User: What chemical problem does a binder face on the DUF1036 domain-containing protein from a Hyphomicrobiales bacterium?

Target: MAVSTAVAMNITVSGARAELSVCNDSKSRIAVAVGYKEGEVWVTEGWWNLQPDTCEPILQPPLDERFYYLFARDWDTGGDWGGATPMCTQTKVFTIRGVKDCVSRGFIRSGYSEIDTGDAKSWTVRLSPKSGPDG

Starting nanobody: QVQLVESGGGLVQAGGSLRLSCAASGYTLSDLTTGWFRQAPGKEREGVAAMSPDEDIILYADSVKGRFTISRDKGKNTVYLQMDSLKPEDTATYYCAARRTSRYASYPYQWGQGTQVTVSS

This is the structural model for those sequences.
């Protein structure tokens, strides 16, 4: 019968559980940090540790912003995934409010990559091994 | 300024495949975040897939994950969207987009003209 399964009506559901997942497509153990806006303040948070070939939800609903930031470190090879947006990290597990003056506050300035969700409800970010010179 | 030109759209039956291309001129794609958006009639434009400048951070909307693959050829300054297992719900105009790395979401996208994809039952 009918139902509501929400699917049908789902309901619902997907929207209520919108999340940002990260998949580790490398063969290394990695640690992920994320940046997000909470109110008017940018916050960075780490670390989520992901085994090779696994996917994990990283940010829990509700995900009301369009832009998120991501940095990840390869524990086995020492490389990283990031970009040109400076935000803070530190070596131990952290939640850091504010993205200015990381070093003078005792943190590390790390380059995060911007993730534009484009207003879709749920997203998956894949972290692939770096491409060769030709890309 | 960047100019982006999409091609490869068309009509295809459900379950089929298409490959969209987006050729860039005026700037190299290797310095830009690039991606694909789509807009169906009566709906707002939504993101589909995106790729970081280093190509190692790749984003997919969950509605297309596992079916669509974004890739890029730096030598041809071209970004691609391989679309497999197409569904009627994928019918839309697909737009290529590029932007410089944002400093907290401040840079505007540069957009292509769009290419139509129509998936029939």
């Amino acid at each position: 019968m009918a139902v509501s399964t929400a699917v049908a009506m789902n309901i619902t559901v997907s929207g209520a559980r919108a999340e940002l997942s990260v998949c580790n497509d490398s063969k290394s153990r990695i640690a992920v940090a994320v940046g997000y806006k909470e109110g008017e303040v940018w916050v960075t948070e780490g670390w989520w540790n992901l085994q090779p070939d696994t996917c994990e939800p990283i940010l829990q609903p509700p995900l009301d912003e369009r832009f998120y930031y991501l940095f990840a470190r390869d524990w086995d090879t020492g490389g990283d995934w990031g970009g040109a947006t400076p935000m803070c990290t530190q070596t131990k597990v952290f939640t850091i409010r504010g993205v200015k003056d990381c070093v003078s506050r005792g943190f590390i300035r790390s380059g995060y990559s911007e993730i534009d969700t484009g207003d879709a409800k749920s997203w998956t970010v894949r972290l692939s091994p770096k491409s060769g010179p030709d890309g | 300024q960047v100019q982006l030109v999409e091609s490869g759209g068309g009509l295809v039956q459900a379950g089929g495949s298409l490959r969209l291309s987006c050729a860039a001129s005026g700037y190299t794609l290797s310095d830009l975040t690039t991606g694909w958006f789509r807009q169906a009639p009566g709906k707002e434009r939504e993101g589909v897939a995106a790729m970081s400048p280093d190509e190692d951070i790749i984003l997919y909307a969950d509605s297309v994950k596992g079916r669509f693959t974004i890739s890029r050829d730096k030598g041809k300054n071209t970004v691609y969207l391989q679309m497999d297992s197409l569904k009627p719900e994928d019918t839309a105009t697909y737009y290529c987009a590029a932007r410089r790395t944002s400093r907290y979401a401040s840079y505007p996208y540069q957009w292509g003209q769009g290419t139509q994809v129509t998936v029939s039952s």

Reply: The site is largely strands and adjoining loops, so a binder must satisfy exposed backbone while accommodating both greasy and charged side chains. Numbering each chain sequentially, binder CDR2 and the neighbouring framework run along target S122 to K130, while CDR3 reaches target W42, T85, M87, E114 and D116. Every structure and effect described here comes from computational prediction, with nothing measured.

User: How is binding affected by R103Y+A105G?

Reply: Positively, the prediction says. In CDR3, binder R103 only grazes target P86, whereas tyrosine rests against T85 and P86. Binder A105 lightly touches target Y69 and E114, while glycine makes a backbone hydrogen bond to E114. A flat ring and a more pliable backbone may seat the loop better, though neither mutation can take sole credit. This mutant becomes the running best.

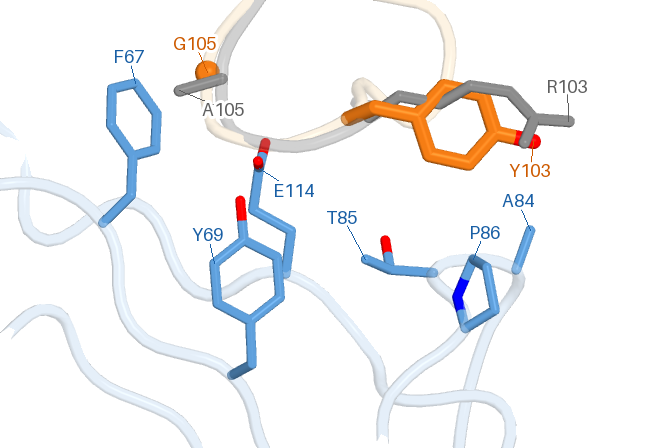
R103Y+A105G near target T85, P86 and E114, with old side chains gray, new ones orange and target residues blue. Only one of the repeated predictions is pictured each time, with dashes for its possible hydrogen bonds; the text goes by what most predictions agree on, which may be fewer bonds.

User: With R99K, would the binder hold the target more firmly?

Reply: No, less firmly in the prediction, so arginine stays. Either residue at this CDR3 position forms salt bridges with target E114 and D116, so the contacts don't explain the loss.

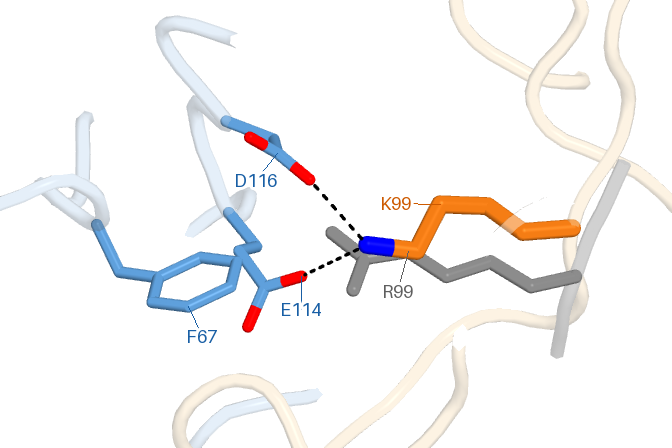
R99K beside target F67, E114 and D116.

User: Is the E55D+G105M mutant worse at binding than the running best?

Reply: Yes, it is predicted to be far worse. In CDR2, binder residue 55 merely brushes target S128 and S131 either way. M105 loses glycine's backbone hydrogen bond to target E114 and finds no lasting partner, and binder Y104 loses target W42 and Y69. Methionine's bulk plausibly displaces the loop, although it isn't tested alone.

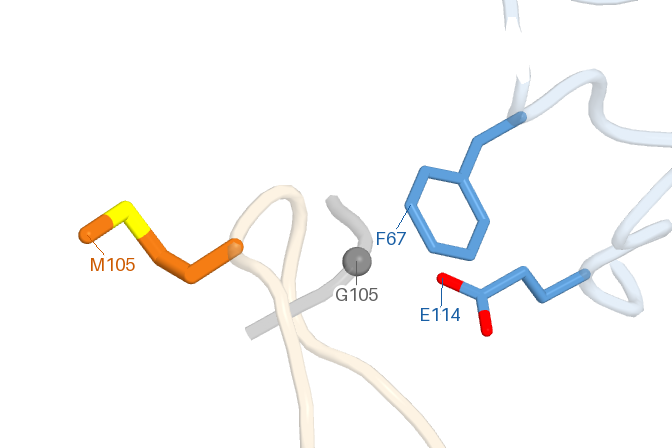
G105M near target F67 and E114.

User: Would E55G+Y104P hurt how this binder sticks?

Reply: Yes, it's predicted to hurt. Binder residue 55 remains peripheral. Binder Y104 lies against target W42, Y69, T85 and M87, with a backbone hydrogen bond to Y69, but proline keeps no stable contact. Binder S102 and G105 also lose their bonds to target E114. New links from binder R72 to target D134 and G135 apparently cannot compensate.

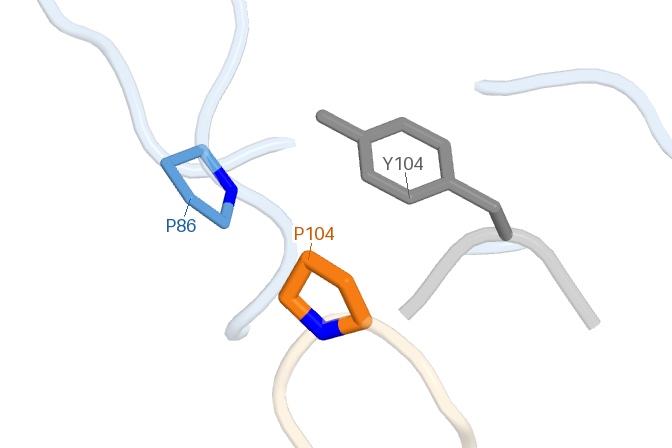
Y104P near target P86, with the old binder laid onto the new pose.

User: What does S102G do to binding?

Reply: It is predicted to improve it. This CDR3 residue keeps its backbone hydrogen bond to target T85 and gives up serine's bond to E114. Binder R99 gains contact with target F67, and binder Y104 bonds to the backbone of target P86, though binder D54 and Y103 lose contacts. Glycine may let the loop settle more comfortably. The mutation joins the running best.

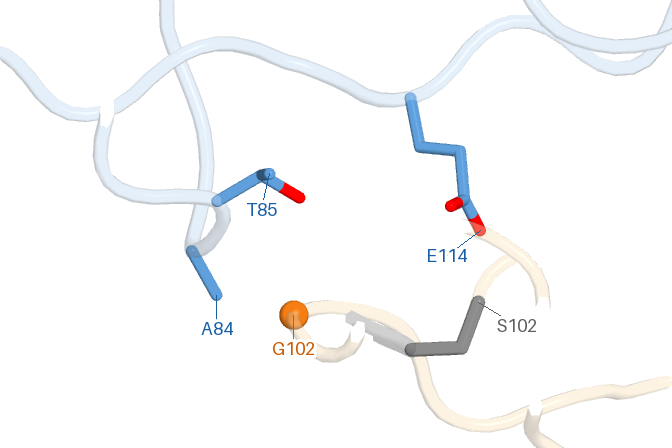
S102G beside target A84, T85 and E114.

User: Would I58T+T101D give a firmer hold?

Reply: Yes, a firmer one is predicted. Binder residue 58, in CDR2, keeps its backbone pairing with target R126. In CDR3, T101 leans on target E114, while aspartate hydrogen-bonds to the backbones of A84 and E114 and sits against A84. Those bonds may outweigh the like charge of nearby E114, but the two mutations aren't separated. Both are carried forward.

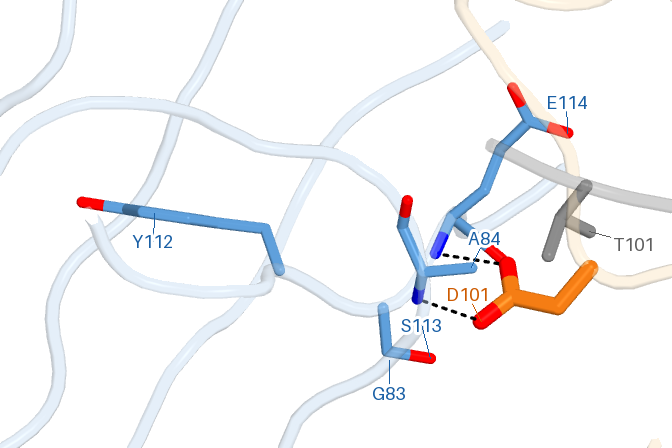
T101D among target G83, A84, S113 and E114.

User: Does Y104P+S106G bind worse than the running best?

Reply: Yes, as modelled. Binder P104 still touches target W42, T85 and M87, but loses V99 and the tyrosine residue's hydrogen bonds to Y69, P86 and E114. Binder S106 has no regular partner, while glycine gains a backbone bond to target E114, seemingly too little to make up the difference.

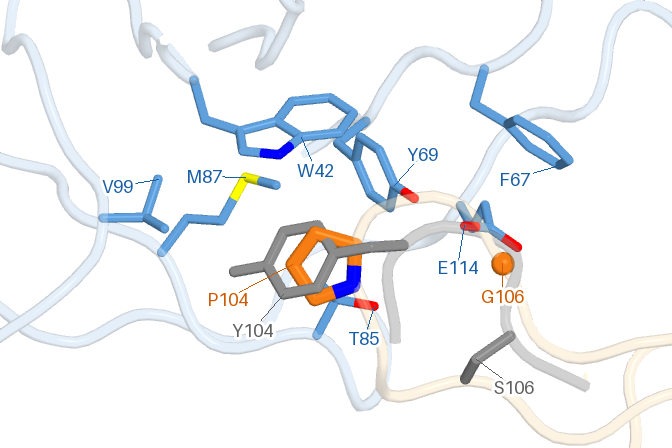
Y104P+S106G near target W42, Y69, T85, M87 and E114.

User: Would D56P+G102Y harm binding?

Reply: Yes, heavily, according to the prediction. In CDR2, binder D56 makes a salt bridge with target K130 and a backbone hydrogen bond to W81. Proline loses both, though it still pairs with S128. Binder Y102 loses glycine's backbone bond to target T85 and only skims the surface. Either mutation could account for the drop.

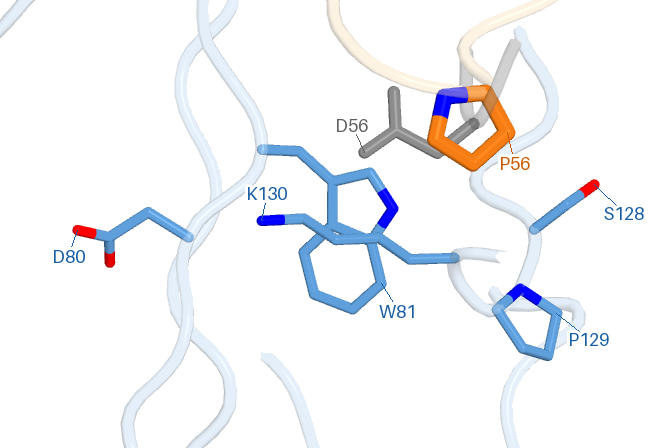
D56P beside target W81, S128 and K130.

User: How does binding respond to R99E+Y103F?

Reply: Very negatively, in the model. Binder R99 forms a salt bridge with target E114, whereas glutamate puts negative charge near both E114 and D116. Binder F103 gains a backbone bond to target T85 but loses tyrosine's close fit over A84, T85 and P86. Charge repulsion is the likelier cause, though it isn't isolated.

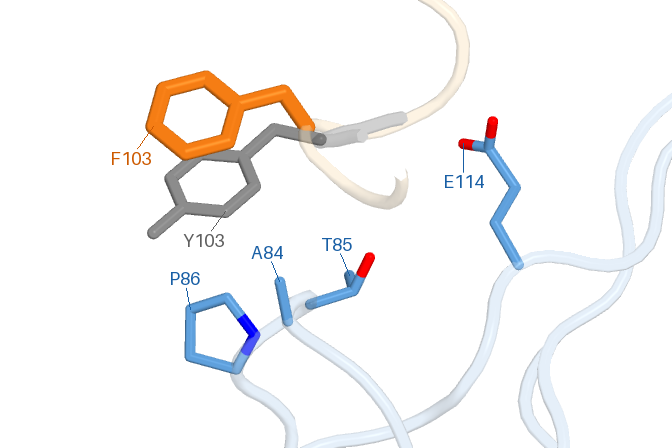
Y103F near target A84, T85, P86 and E114.

User: Would the binder grip more firmly with S52N?

Reply: No, about as firmly as before, by prediction. Binder S52, in CDR2, has no consistent target contact, and asparagine only just reaches target G82 and S113, probably too lightly to matter. Serine stays.

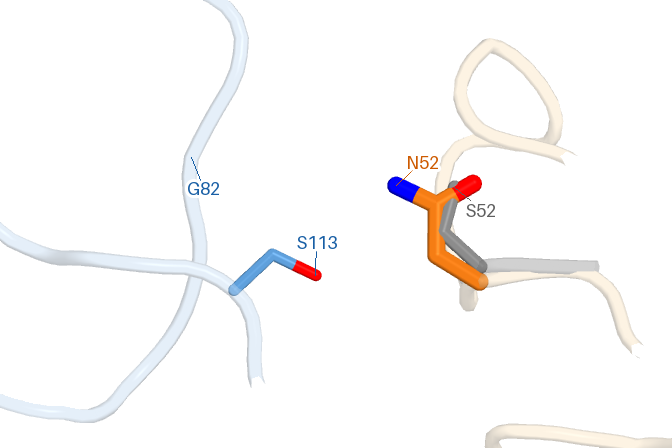
S52N near target G82 and S113.

User: Is Y103K+Y104P a poorer binder than the running best?

Reply: Yes, it is computed to be poorer. Binder K103 gives up the ring's seat on target A84, T85 and P86 and only grazes E114. Binder P104 moves to target F67, Y69 and E114, without the earlier hydrogen bonds. The pair seems to leave the surface around target T85 poorly covered.

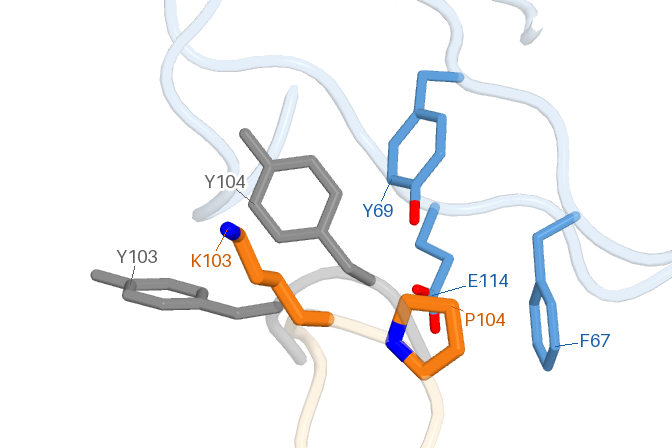
Y103K+Y104P near target F67, Y69 and E114, with the old binder laid onto the new pose.

User: Would Y103S+Y104I weaken the hold?

Reply: Yes, a large loss is predicted. Neither replacement maintains contact with the target patch that the tyrosines cover. The binder shifts, and even framework D62 and K65 lose hydrogen bonds to target T124. This suggests that CDR3 helps position the whole interface, and that a greasy residue at 104 is not sufficient here.

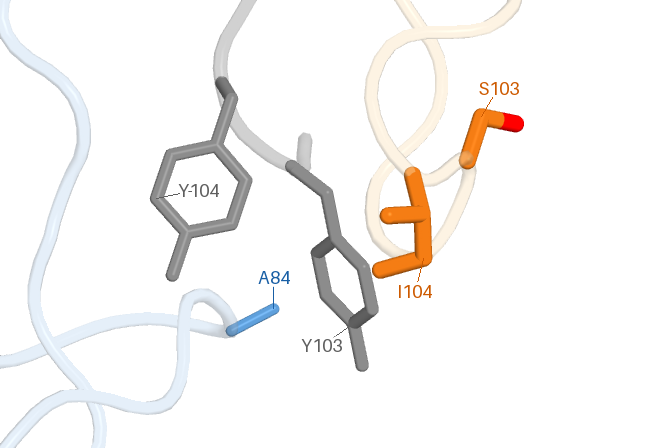
Y103S+Y104I near target A84, with the old binder laid onto the new pose.

User: How is binding affected by Y104P alone?

Reply: Negatively, in the prediction. Binder P104 touches target W42 and Y69 but loses T85, M87, V99 and the hydrogen bonds to Y69, P86 and E114. Proline has little reach, lacks a backbone NH and stiffens the loop, any of which could explain why every mutant carrying it falls behind.

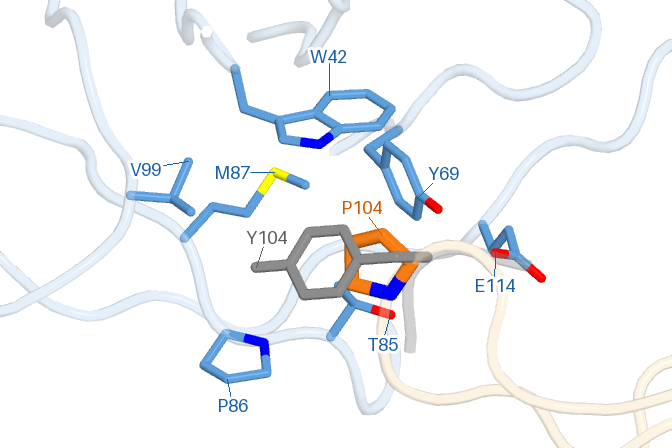
Y104P among target W42, Y69, T85, M87 and E114.

User: Would Y109H make the binder hold on more firmly?

Reply: No, the predicted hold is about the same. Binder Y109, late in CDR3, lies against target D116 and hydrogen-bonds to it, while histidine only brushes R66 and D116. That bond may be dispensable, or offset by new backbone bonds from binder G47 to target G118 and binder G105 to target Y69. Tyrosine stays.

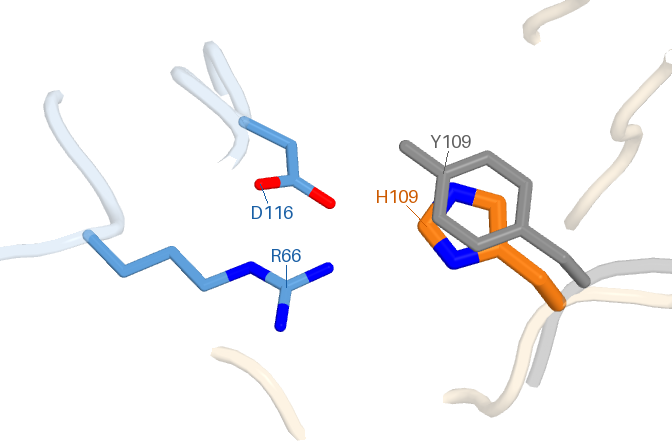
Y109H beside target R66 and D116.

User: Is the D54Q+Y104E mutant worse than the running best?

Reply: No, it is predicted to be equivalent, and it isn't carried forward. In CDR2, Q54 loses aspartate's salt bridge with target K130. Binder E104 gives up target T85, M87 and V99, but keeps W42 and the backbone bonds to Y69 and E114. It also gains a salt bridge with target K37, despite lying near target E65. A ring therefore seems optional if the backbone stays anchored and the side chain finds another partner.

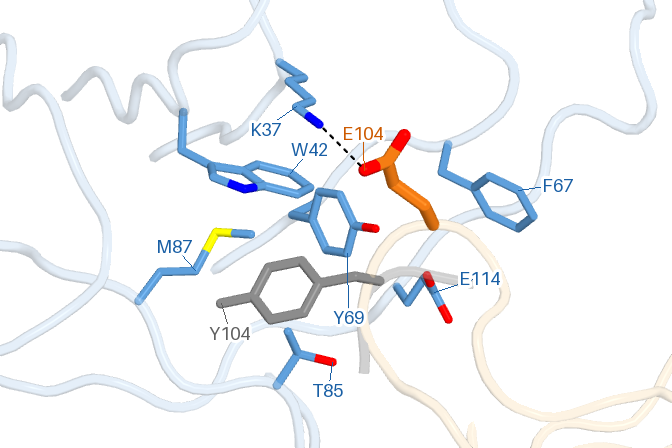
Y104E near target K37, W42, Y69 and E114.

User: Would D101E hurt binding?

Reply: No, the model suggests no real effect, so aspartate stays. Binder E101 loses target A84 but keeps the bond to the backbone of E114 and rests against that residue. Either acid appears able to fit here.

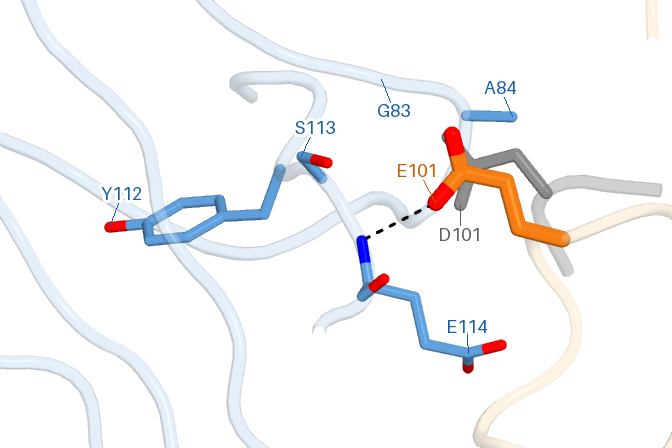
D101E among target G83, A84, S113 and E114.

User: Which design is best overall?

Reply: The one carrying I58T+T101D+S102G+R103Y+A105G. It is predicted to bind far better than the starting nanobody, with a confidently modelled interface.

Final sequence: QVQLVESGGGLVQAGGSLRLSCAASGYTLSDLTTGWFRQAPGKEREGVAAMSPDEDITLYADSVKGRFTISRDKGKNTVYLQMDSLKPEDTATYYCAARRDGYYGSYPYQWGQGTQVTVSS

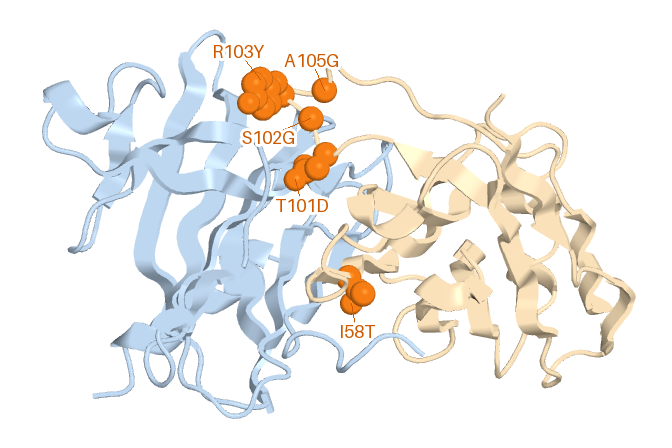
The whole final complex, with the target pale blue, the binder pale orange and side chains that differ from the start as orange spheres.

User: What does this target want from a binder?

Reply: The predictions favor two anchored regions. In the first, binder D56, T58, Y60 and D62 pair backbone to backbone with target S128, R126, T124 and S122. Binder I57 and L59 supply hydrophobic contact with target W81, I115, W123, V125 and L127, and D56 meets target K130. Much of this stretch is never varied, so its importance is inferred from the structure.

In CDR3, they favor arginine at binder 99 facing target E114, with even lysine falling short, and either acid at 101 bonding to target backbone. The best design has glycines at 102 and 105, whose backbones reach target T85 and E114, and tyrosine at 103 over target A84 to P86. Binder 104 appears to need anchored backbone and a side chain reaching target W42, as tyrosine provides and glutamate does alongside D54Q. Binder 52, 54 and 109 look tolerant of the changes tried.

The clearest thing to avoid is proline at 104. From combined mutations only, the predictions also warn against bulk at 102 or 105, negative charge at 99, proline at 56, and replacing both tyrosines at 103 and 104 together.